Nanobody design against a bacterial stress-response A/B barrel domain-containing protein

The target is a bacterial stress-response A/B barrel domain-containing protein, with the sequence: MSHHLVQILLPLFDNQHEPLPGELHEQVKAKLTHEFGGVTAYVQAPAEGRWKDAGDETRDEMVMYEAVVDELDPAWWAQYRIVLMSHFQQKDIMVRALPILRL

The starting nanobody, numbered sequentially along the chain like the target, is: QVQLVESGGGLVQAGGSLRLSCAASGSISSFADMGWYRQAPGKQRELVAAIHFAGKTYYADSVKGRFTLSRDNAKNTVYLQMNSLKPEDTAVYYCNVLGRGIYWGQGTQVTVSS

A model of the two together, with the target as the first chain:
């Protein structure tokens, strides 16, 4: 069985530097926990490099979510990215999947 | 498995109204996001309206104030009330459920004539 680590990088602030409602992040945690059995969140972890539409200050104001997925469905995650873009008021959101060996 | 049955599409004059329904059957996660997307010929599929599992609704800017999304949890059904329809609303409308899996309806045609 091929496992993946899915990573999602989401902002704490909107594009006007106003705090996003905290319930948005709680809802991401709730959905990923329910659908995949768990989620890990890293508040303000420095992200590698720069995203095309994000500056250095937005990198410092991010939460990275990780979920371990037993069977990756790319269509599911592509759709969830669209949902997250709407919720977090973003034109682009980083979502990536890394193959992993689970011991 | 989730099965989606869409209804309510058709031909309507500009300024008119239609109500789309999407009935979901099977096992639906209480954390499922549900919504409507549309695709006009030669265009990419775009979000029209979505309802988050926590109950908040989201609308594309082009439909705000004209379209209303609602959900009947007892029937696992979402409704899209479309008022003040314009020719640019012409598209195939698709119901989407994003729960444990991703599910799409077959699409229902909405055609708005001037």
């Amino acid at each position: 069985m091929s496992h993946h680590l899915v990573q999602i990088l989401l902002p704490l602030f909107d594009n006007q530097h106003e705090p996003l409602p905290g319930e948005l992040h709680e809802q991401v945690k709730a959905k990923l926990t329910h659908e995949f059995g768990g989620v890990t969140a890293y508040v303000q972890a420095p992200a590698e490099g720069r995203w095309k539409d994000a500056g250095d200050e937005t990198r410092d104001e991010m939460v990275m979510y990780e979920a371990v997925v037993d069977e990756l469905d790319p269509a599911w995650w592509a759709q969830y990215r669209i949902v997250l873009m709407s919720h977090f008021q973003q034109k682009d959101i980083m979502v990536r999947a890394l193959p992993i060996l689970r011991l | 498995q989730v099965q989606l049955v869409e209804s309510g599409g058709g031909l309507v004059q500009a300024g008119g109204s239609l109500r789309l329904s999407c009935a979901a059957s099977g096992s639906i996660s209480s954390f499922a996001d549900m919504g409507w997307y549309r695709q006009a010929p030669g265009k990419q599929r775009e979000l029209v309206a979505a309802i988050h599992f926590a109950g908040k609704t989201y609308y594309a800017d082009s439909v705000k104030g004209r379209f209303t999304l609602s959900r009947d949890n007892a029937k696992n059904t979402v409704y899209l009330q479309m008022n003040s329809l314009k020719p640019e609303d012409t598209a195939v409308y698709y119901c989407n459920v994003l729960g444990r899996g991703i599910y799409w309806g077959q699409g229902t045609q909405v055609t708005v004539s001037s």

All structures and binding effects described here are computed, not measured.

Round 1 applies S30N/L98I to the binder. S30 in CDR1 only grazes the target's H34, while L98 in CDR3 rests against target W76, Q79 and Y80 and hydrogen-bonds to K31 through its backbone. The pair is predicted to be severely damaging, and the starting sequence remains the working design. No reliable bound structure emerges. Isoleucine branches closer to the backbone than leucine and may fit this aromatic patch poorly, though S30N could also be responsible.

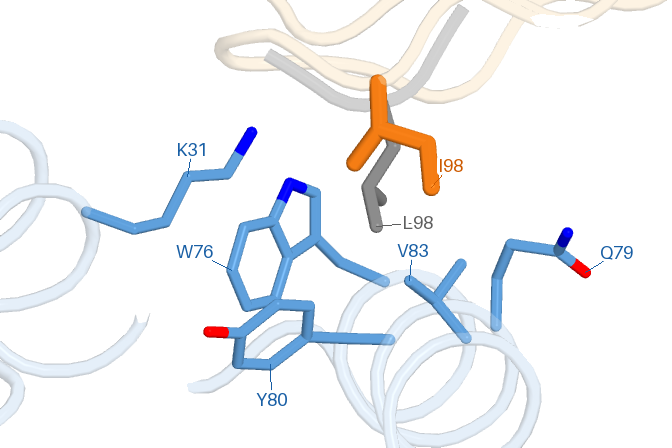
L98I beside target K31, W76, Q79, Y80 and V83, with the old side chain in gray, the new one in orange and target residues in blue. The close-ups each come from a single predicted structure, whose polar contacts are dashed; only those that persist from model to model count as bonds in the text.

Round 2 tries A54Q/G101K. A54 in CDR2 sits against the target's Q27, and G101 in CDR3 hardly reaches target W76. The variant ranks lower and is dropped. Q54 adds a hydrogen bond to Q27, while K101 finds no new partner. Amid shifts around target I82 and H87, the binder's D33 loses its salt bridge to target K31, which may outweigh the added bond.

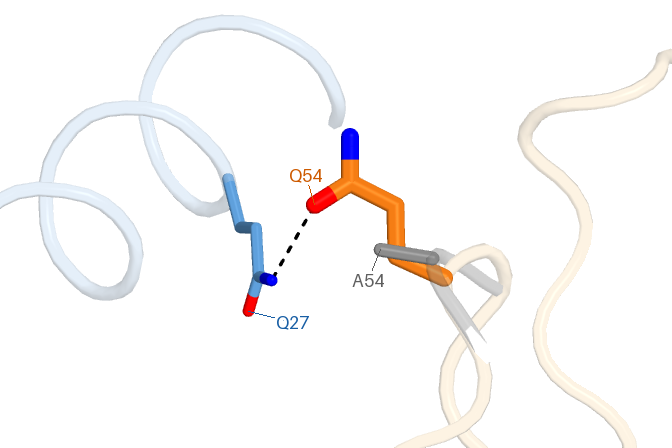
A54Q next to the target's Q27.

Round 3 makes S29F/D33E, both in CDR1. S29 hydrogen-bonds to the target's E35, and D33 pairs with target K31. The edits are predicted to be tolerated, with no clear gain, so the working design stays. F29 has no lasting contact, but E33 keeps the salt bridge and also reaches target V83. Retaining the negative charge and adding some packing may offset the lost hydrogen bond.

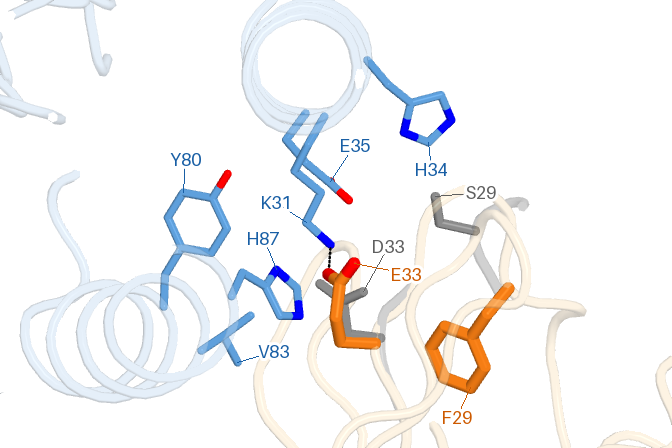
D33E and S29F with target K31, H34, E35, Y80, V83 and H87.

Round 4 combines L98D/I102Y in CDR3. Both original residues lie against the target's W76 and Q79, with L98 also touching Y80 and I102 touching A75. This is expected to reduce affinity sharply and is not kept. The complex cannot be modelled with confidence. Burying a charged aspartate among aromatic rings is probably costly, and the larger tyrosine may crowd the same patch.

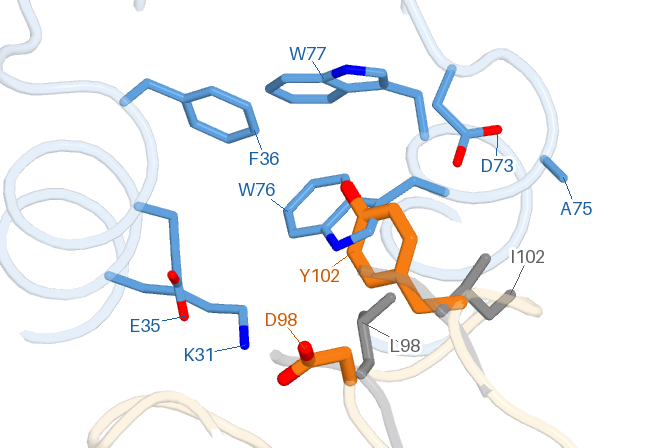
L98D and I102Y laid onto the earlier design's pose, near target K31, E35, A75 and W76.

Round 5 tests F31L alone. The binder's F31, in CDR1, lies on the helix bearing target A30 and H34, and its backbone hydrogen-bonds to target K31. The edit is computed to be highly unfavorable and is discarded. No dependable pose is found, suggesting that this design relies on the broad, flat ring to cover that part of the helix.

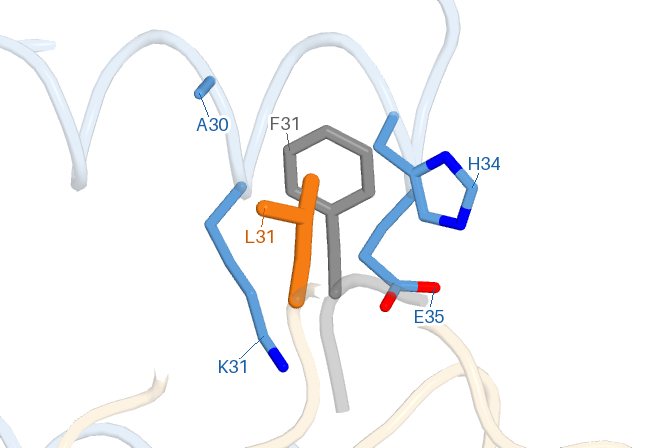
F31L with the target's A30, K31, H34 and E35.

Round 6 pairs Y58E with L98V. Y58 in CDR2 leans on the target's H87, and L98 covers target W76, Q79 and Y80. The variant ranks far lower, leaving the working design unchanged. E58 touches target L24 and hydrogen-bonds to H87. V98 keeps the backbone bond to target K31 and packs against K31, Y80 and V83, but no longer against W76 or Q79. Valine may be too short to span the patch, although the cost cannot be separated from that of Y58E.

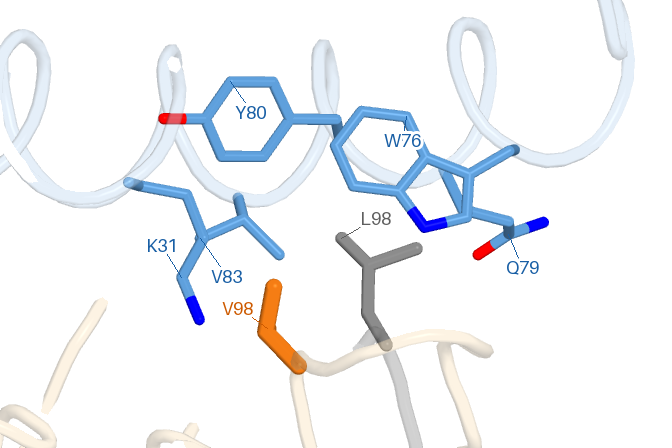
L98V among target K31, W76, Q79, Y80 and V83.

Round 7 introduces Y58F/N96G. Y58 contacts the target's H87, and N96 in CDR3 both hydrogen-bonds to and rests on target Q79. The combination is predicted to impair binding and is set aside. F58 still meets H87 and adds target S86, whereas G96 has no persistent contact. The missing amide partner for Q79 is the likelier cause.

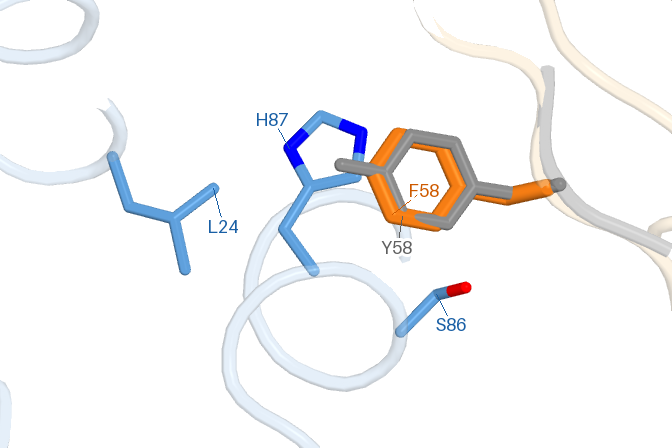
Y58F near the target's L24, S86 and H87.

Round 8 tries A54I/N96F, replacing the alanine beside target Q27 and the asparagine bonded to target Q79. A large loss of affinity is predicted, and neither edit is retained. The model yields no trustworthy complex. Both edits put greasy bulk against polar glutamines, and phenylalanine cannot supply the asparagine's hydrogen bond, so either could be at fault.

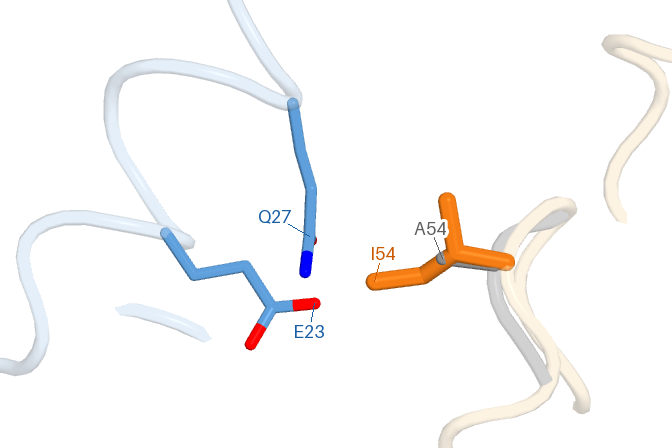
A54I alongside target E23 and Q27.

Round 9 makes the single edit A32W, at a CDR1 position that just brushes the target's K31. It is computed to be unfavorable, so alanine stays. Tryptophan makes no more contact with K31 than alanine does. The binder's F53 gains target A30, but its N96 and W104 stop packing against target Q79. The large ring may nudge the binder out of position while contributing little itself.

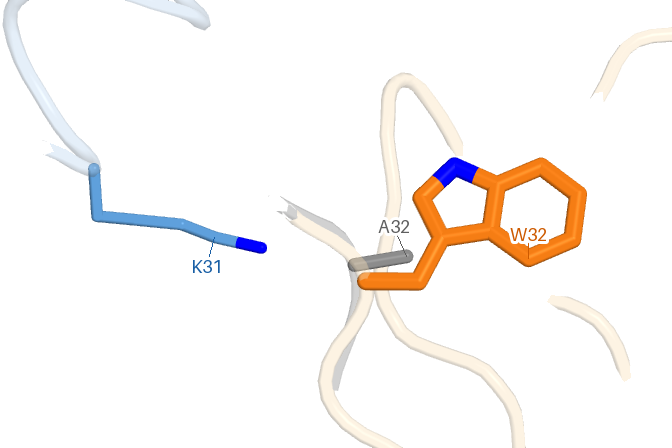
A32W close to the target's K31.

Round 10 applies A54G/L98A, at the residues touching target Q27 and the target's W76, Q79 and Y80 patch, respectively. The pair is predicted to impair binding heavily and is rejected. No credible pose results. Both edits remove packing surface, most of it at position 98. Every variant lacking L98 has now fared much worse, which points to a need for leucine, though each carries a second edit.

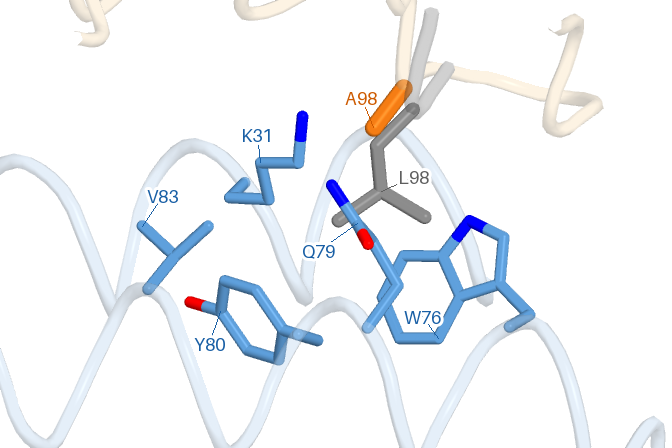
L98A with target K31, W76, Q79, Y80 and V83.

Round 11 changes adjacent CDR1 residues with A32E/D33Q. A32 scarcely contacts the target's K31, while D33 forms a salt bridge with it. The variant ranks much lower and is not carried forward. Its placement on the target is uncertain. Glutamine lacks the charge that aspartate and glutamate share at position 33, and an acid at position 32 may be badly placed to substitute.

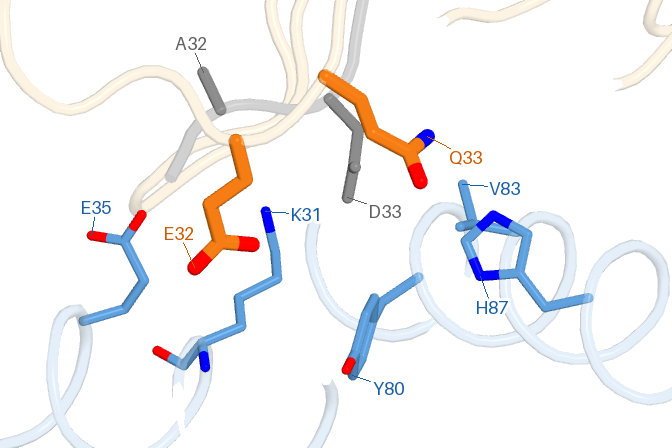
D33Q and A32E laid onto the earlier design's pose, with target K31, E35, Y80, V83 and H87.

Round 12 tests S29Y, at the serine that hydrogen-bonds to the target's E35. The edit is expected to reduce affinity greatly, and serine is kept. Y29 still bonds to E35 and also lies against target H34, while the binder's F53 loses target Q27. These contacts do not explain so large a drop. Nor does size alone, since phenylalanine is tolerated here alongside D33E.

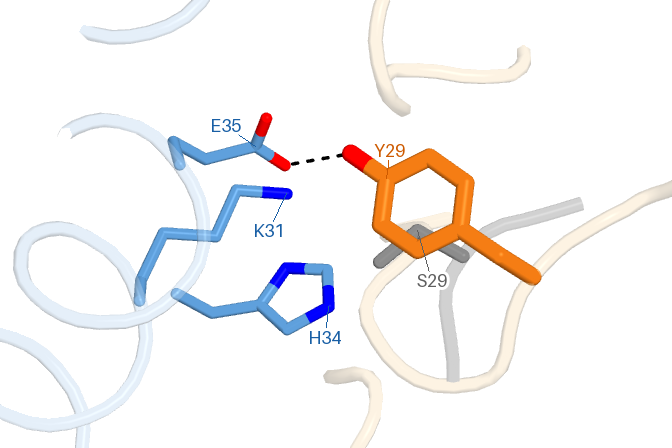
S29Y beside the target's K31, H34 and E35.

Round 13 combines S30N/G99K. S30 lies at the fringe of the target's H34, and G99 in CDR3 makes a backbone hydrogen bond to target W76. The edits are predicted to be very damaging and are dropped. There is no convincing bound model. A lysine near target K31 could be repelled, but S30N also appears in round 1 and may be the problem in both.

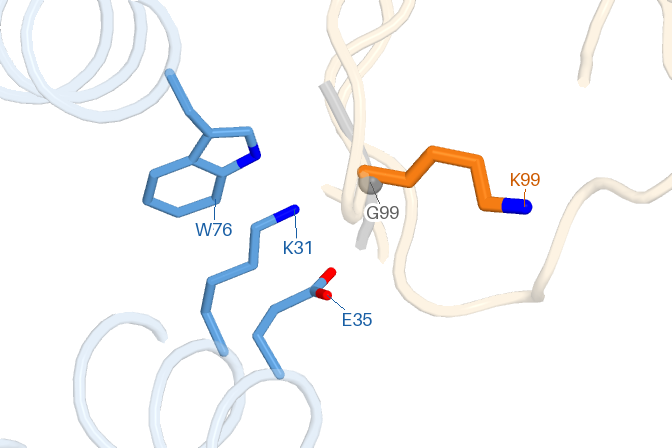
G99K near target K31, E35 and W76.

Round 14 makes G99S/G101R in CDR3. G99 bonds to the target's W76 through its backbone, and G101 barely reaches that residue. The pair is predicted to improve binding and becomes the working design. S99 preserves the backbone bond, and R101 forms a salt bridge with E71 in a target loop. The binder's framework L47 gains target Q79 and I82, its K56 replaces Y58 against target H87, and its N96 and I102 lose packing on Q79. The new charge pair is a plausible benefit, one that lysine does not make in round 2, though neither edit is tested alone.

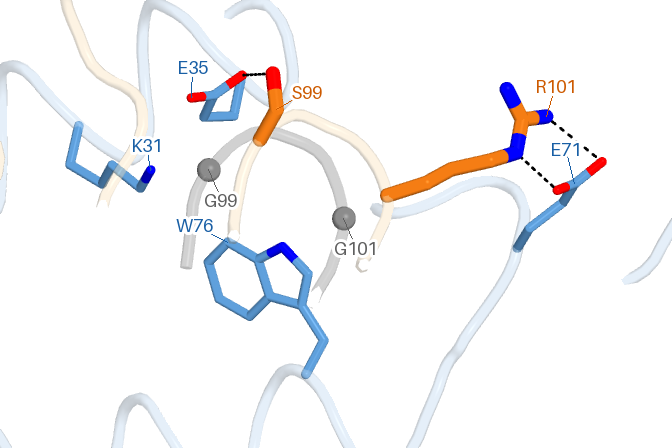
G99S and G101R with the target's K31, E35, E71 and W76.

Round 15 tries K56L, at the CDR2 residue now resting on the target's H87. The edit is expected to enhance affinity and joins the working design. L56 keeps that contact, and the neighboring binder residue T57 gains a backbone hydrogen bond to H87. Leucine probably offers the ring a nonpolar surface without bringing a charge along, letting the backbone settle closer.

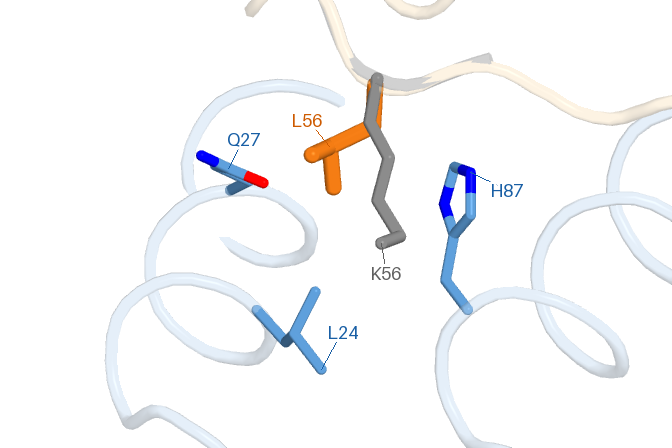
K56L with target L24, Q27 and H87.

Round 16 applies R100N/R101H in CDR3. R100 hydrogen-bonds with the target's E35, in part through its own backbone, and R101 pairs with target E71. The change is computed to be strongly unfavorable, so both arginines stay. N100 keeps the backbone bond and packs against E35, but H101 only skims target W76. The E71 salt bridge disappears, as does the bond from binder T57 to target H87. Removing positive charge from a loop facing acidic residues is the likely cost.

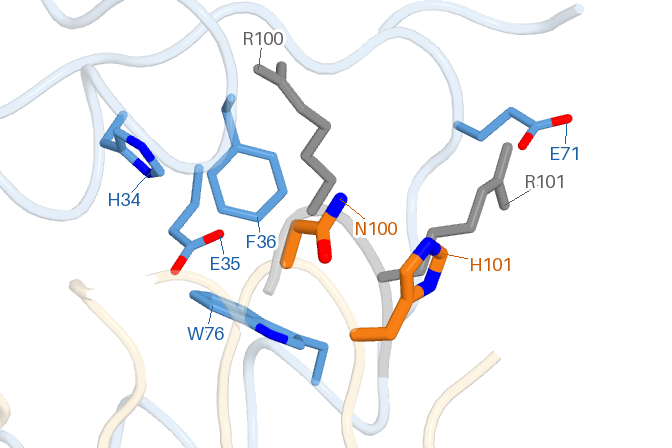
R100N and R101H near the target's H34, E35, F36, E71 and W76.

Round 17 tests L56H/R100L. L56 lies against the target's H87, and R100 is hydrogen-bonded to target E35. This variant ranks far below the working design and is abandoned. No pose is predicted with confidence. Leucine has neither the charge nor the side-chain hydrogen bonding of R100, consistent with round 16, although a more polar residue at position 56 may contribute too.

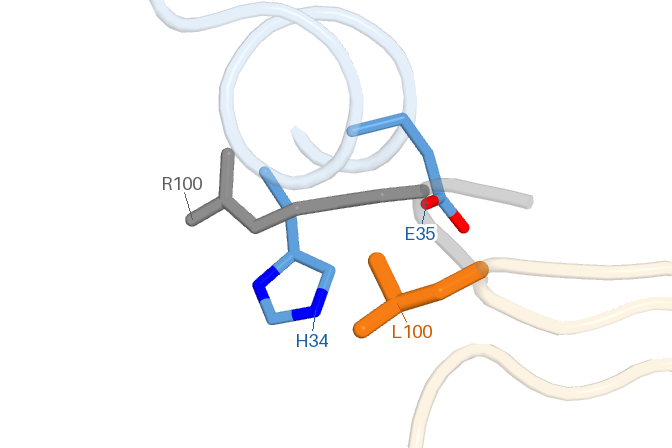
R100L next to target H34 and E35.

Round 18 introduces H52N/S99Q. H52 in CDR2 touches the target's Q27 and H87, and S99 holds the backbone bond to target W76. The pair is predicted to be advantageous and is adopted into the working design. N52 trades its predecessor's packing for a hydrogen bond to Q27, while Q99 maintains the bond to W76. The binder's D33 gains packing on target K31, and its L98 loses Q79. A small amide may suit Q27 better than a ring does, but the gain cannot be assigned to either edit.

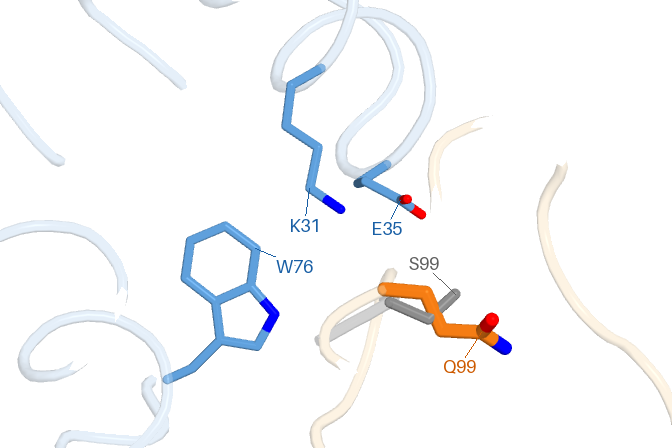
S99Q with the target's K31, E35 and W76.

Round 19 repeats F31L on the updated working design, where F31 still lies on target A30 and H34 and bonds to target K31 through its backbone. This time it is predicted to be tolerated, ranking about the same, and is not adopted. L31 reproduces all of these contacts. The contrast with round 5 suggests that the interactions gained since then make the pose less dependent on the ring.

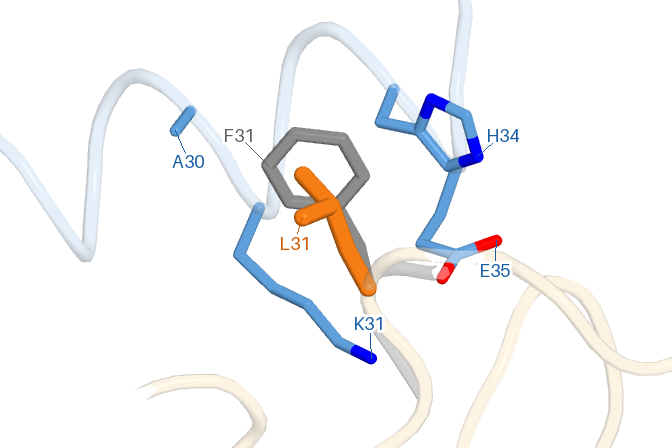
F31L beside target A30, K31, H34 and E35.

The best design overall comes from round 18 and carries H52N/K56L/G99Q/G101R relative to the start. It ranks far higher than the starting nanobody and has a confidently predicted interface. Its sequence is: QVQLVESGGGLVQAGGSLRLSCAASGSISSFADMGWYRQAPGKQRELVAAINFAGLTYYADSVKGRFTLSRDNAKNTVYLQMNSLKPEDTAVYYCNVLQRRIYWGQGTQVTVSS

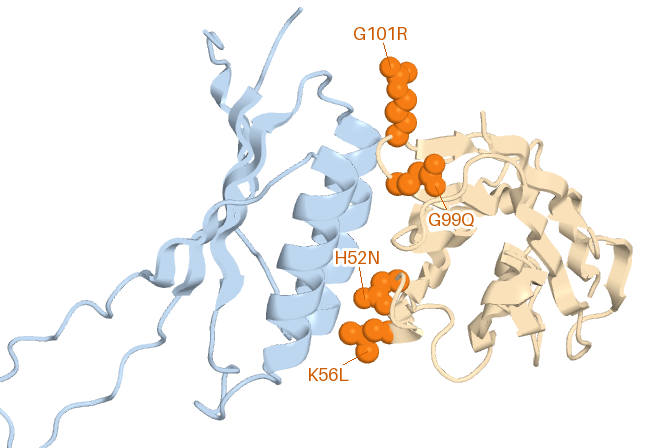
The whole final complex, with the target in pale blue, the binder in pale orange and the side chains that differ from the start as orange spheres.

The predictions favor a binder that combines nonpolar packing on the target's helices with matched charges nearby. In CDR3, they favor leucine at position 98 against target W76 and Y80, supported by I102, and an amide at position 96 for target Q79. Glycine, serine and glutamine all keep the backbone bond from position 99 to W76. Arginines at positions 100 and 101 suit the target's acidic residues, forming salt bridges with D70 and E71 in the final model.

In CDR1, the predictions favor an acid at position 33 for target K31, small residues at positions 29 and 32, and a hydrophobic residue at position 31 over target A30 and H34, with phenylalanine the safer choice. In CDR2, the preferred arrangement places N52, F53 and A54 against target Q27 and leucine at position 56 against H87. The binder's Y58 and framework L47 cover the helix around target I82.

The predictions argue against S29Y and A32W, each unfavorable on its own. With less certainty, because the edits come in pairs, they also disfavor replacing the binder's S30, A54, N96 or L98, neutralizing its D33, or removing the arginines from CDR3.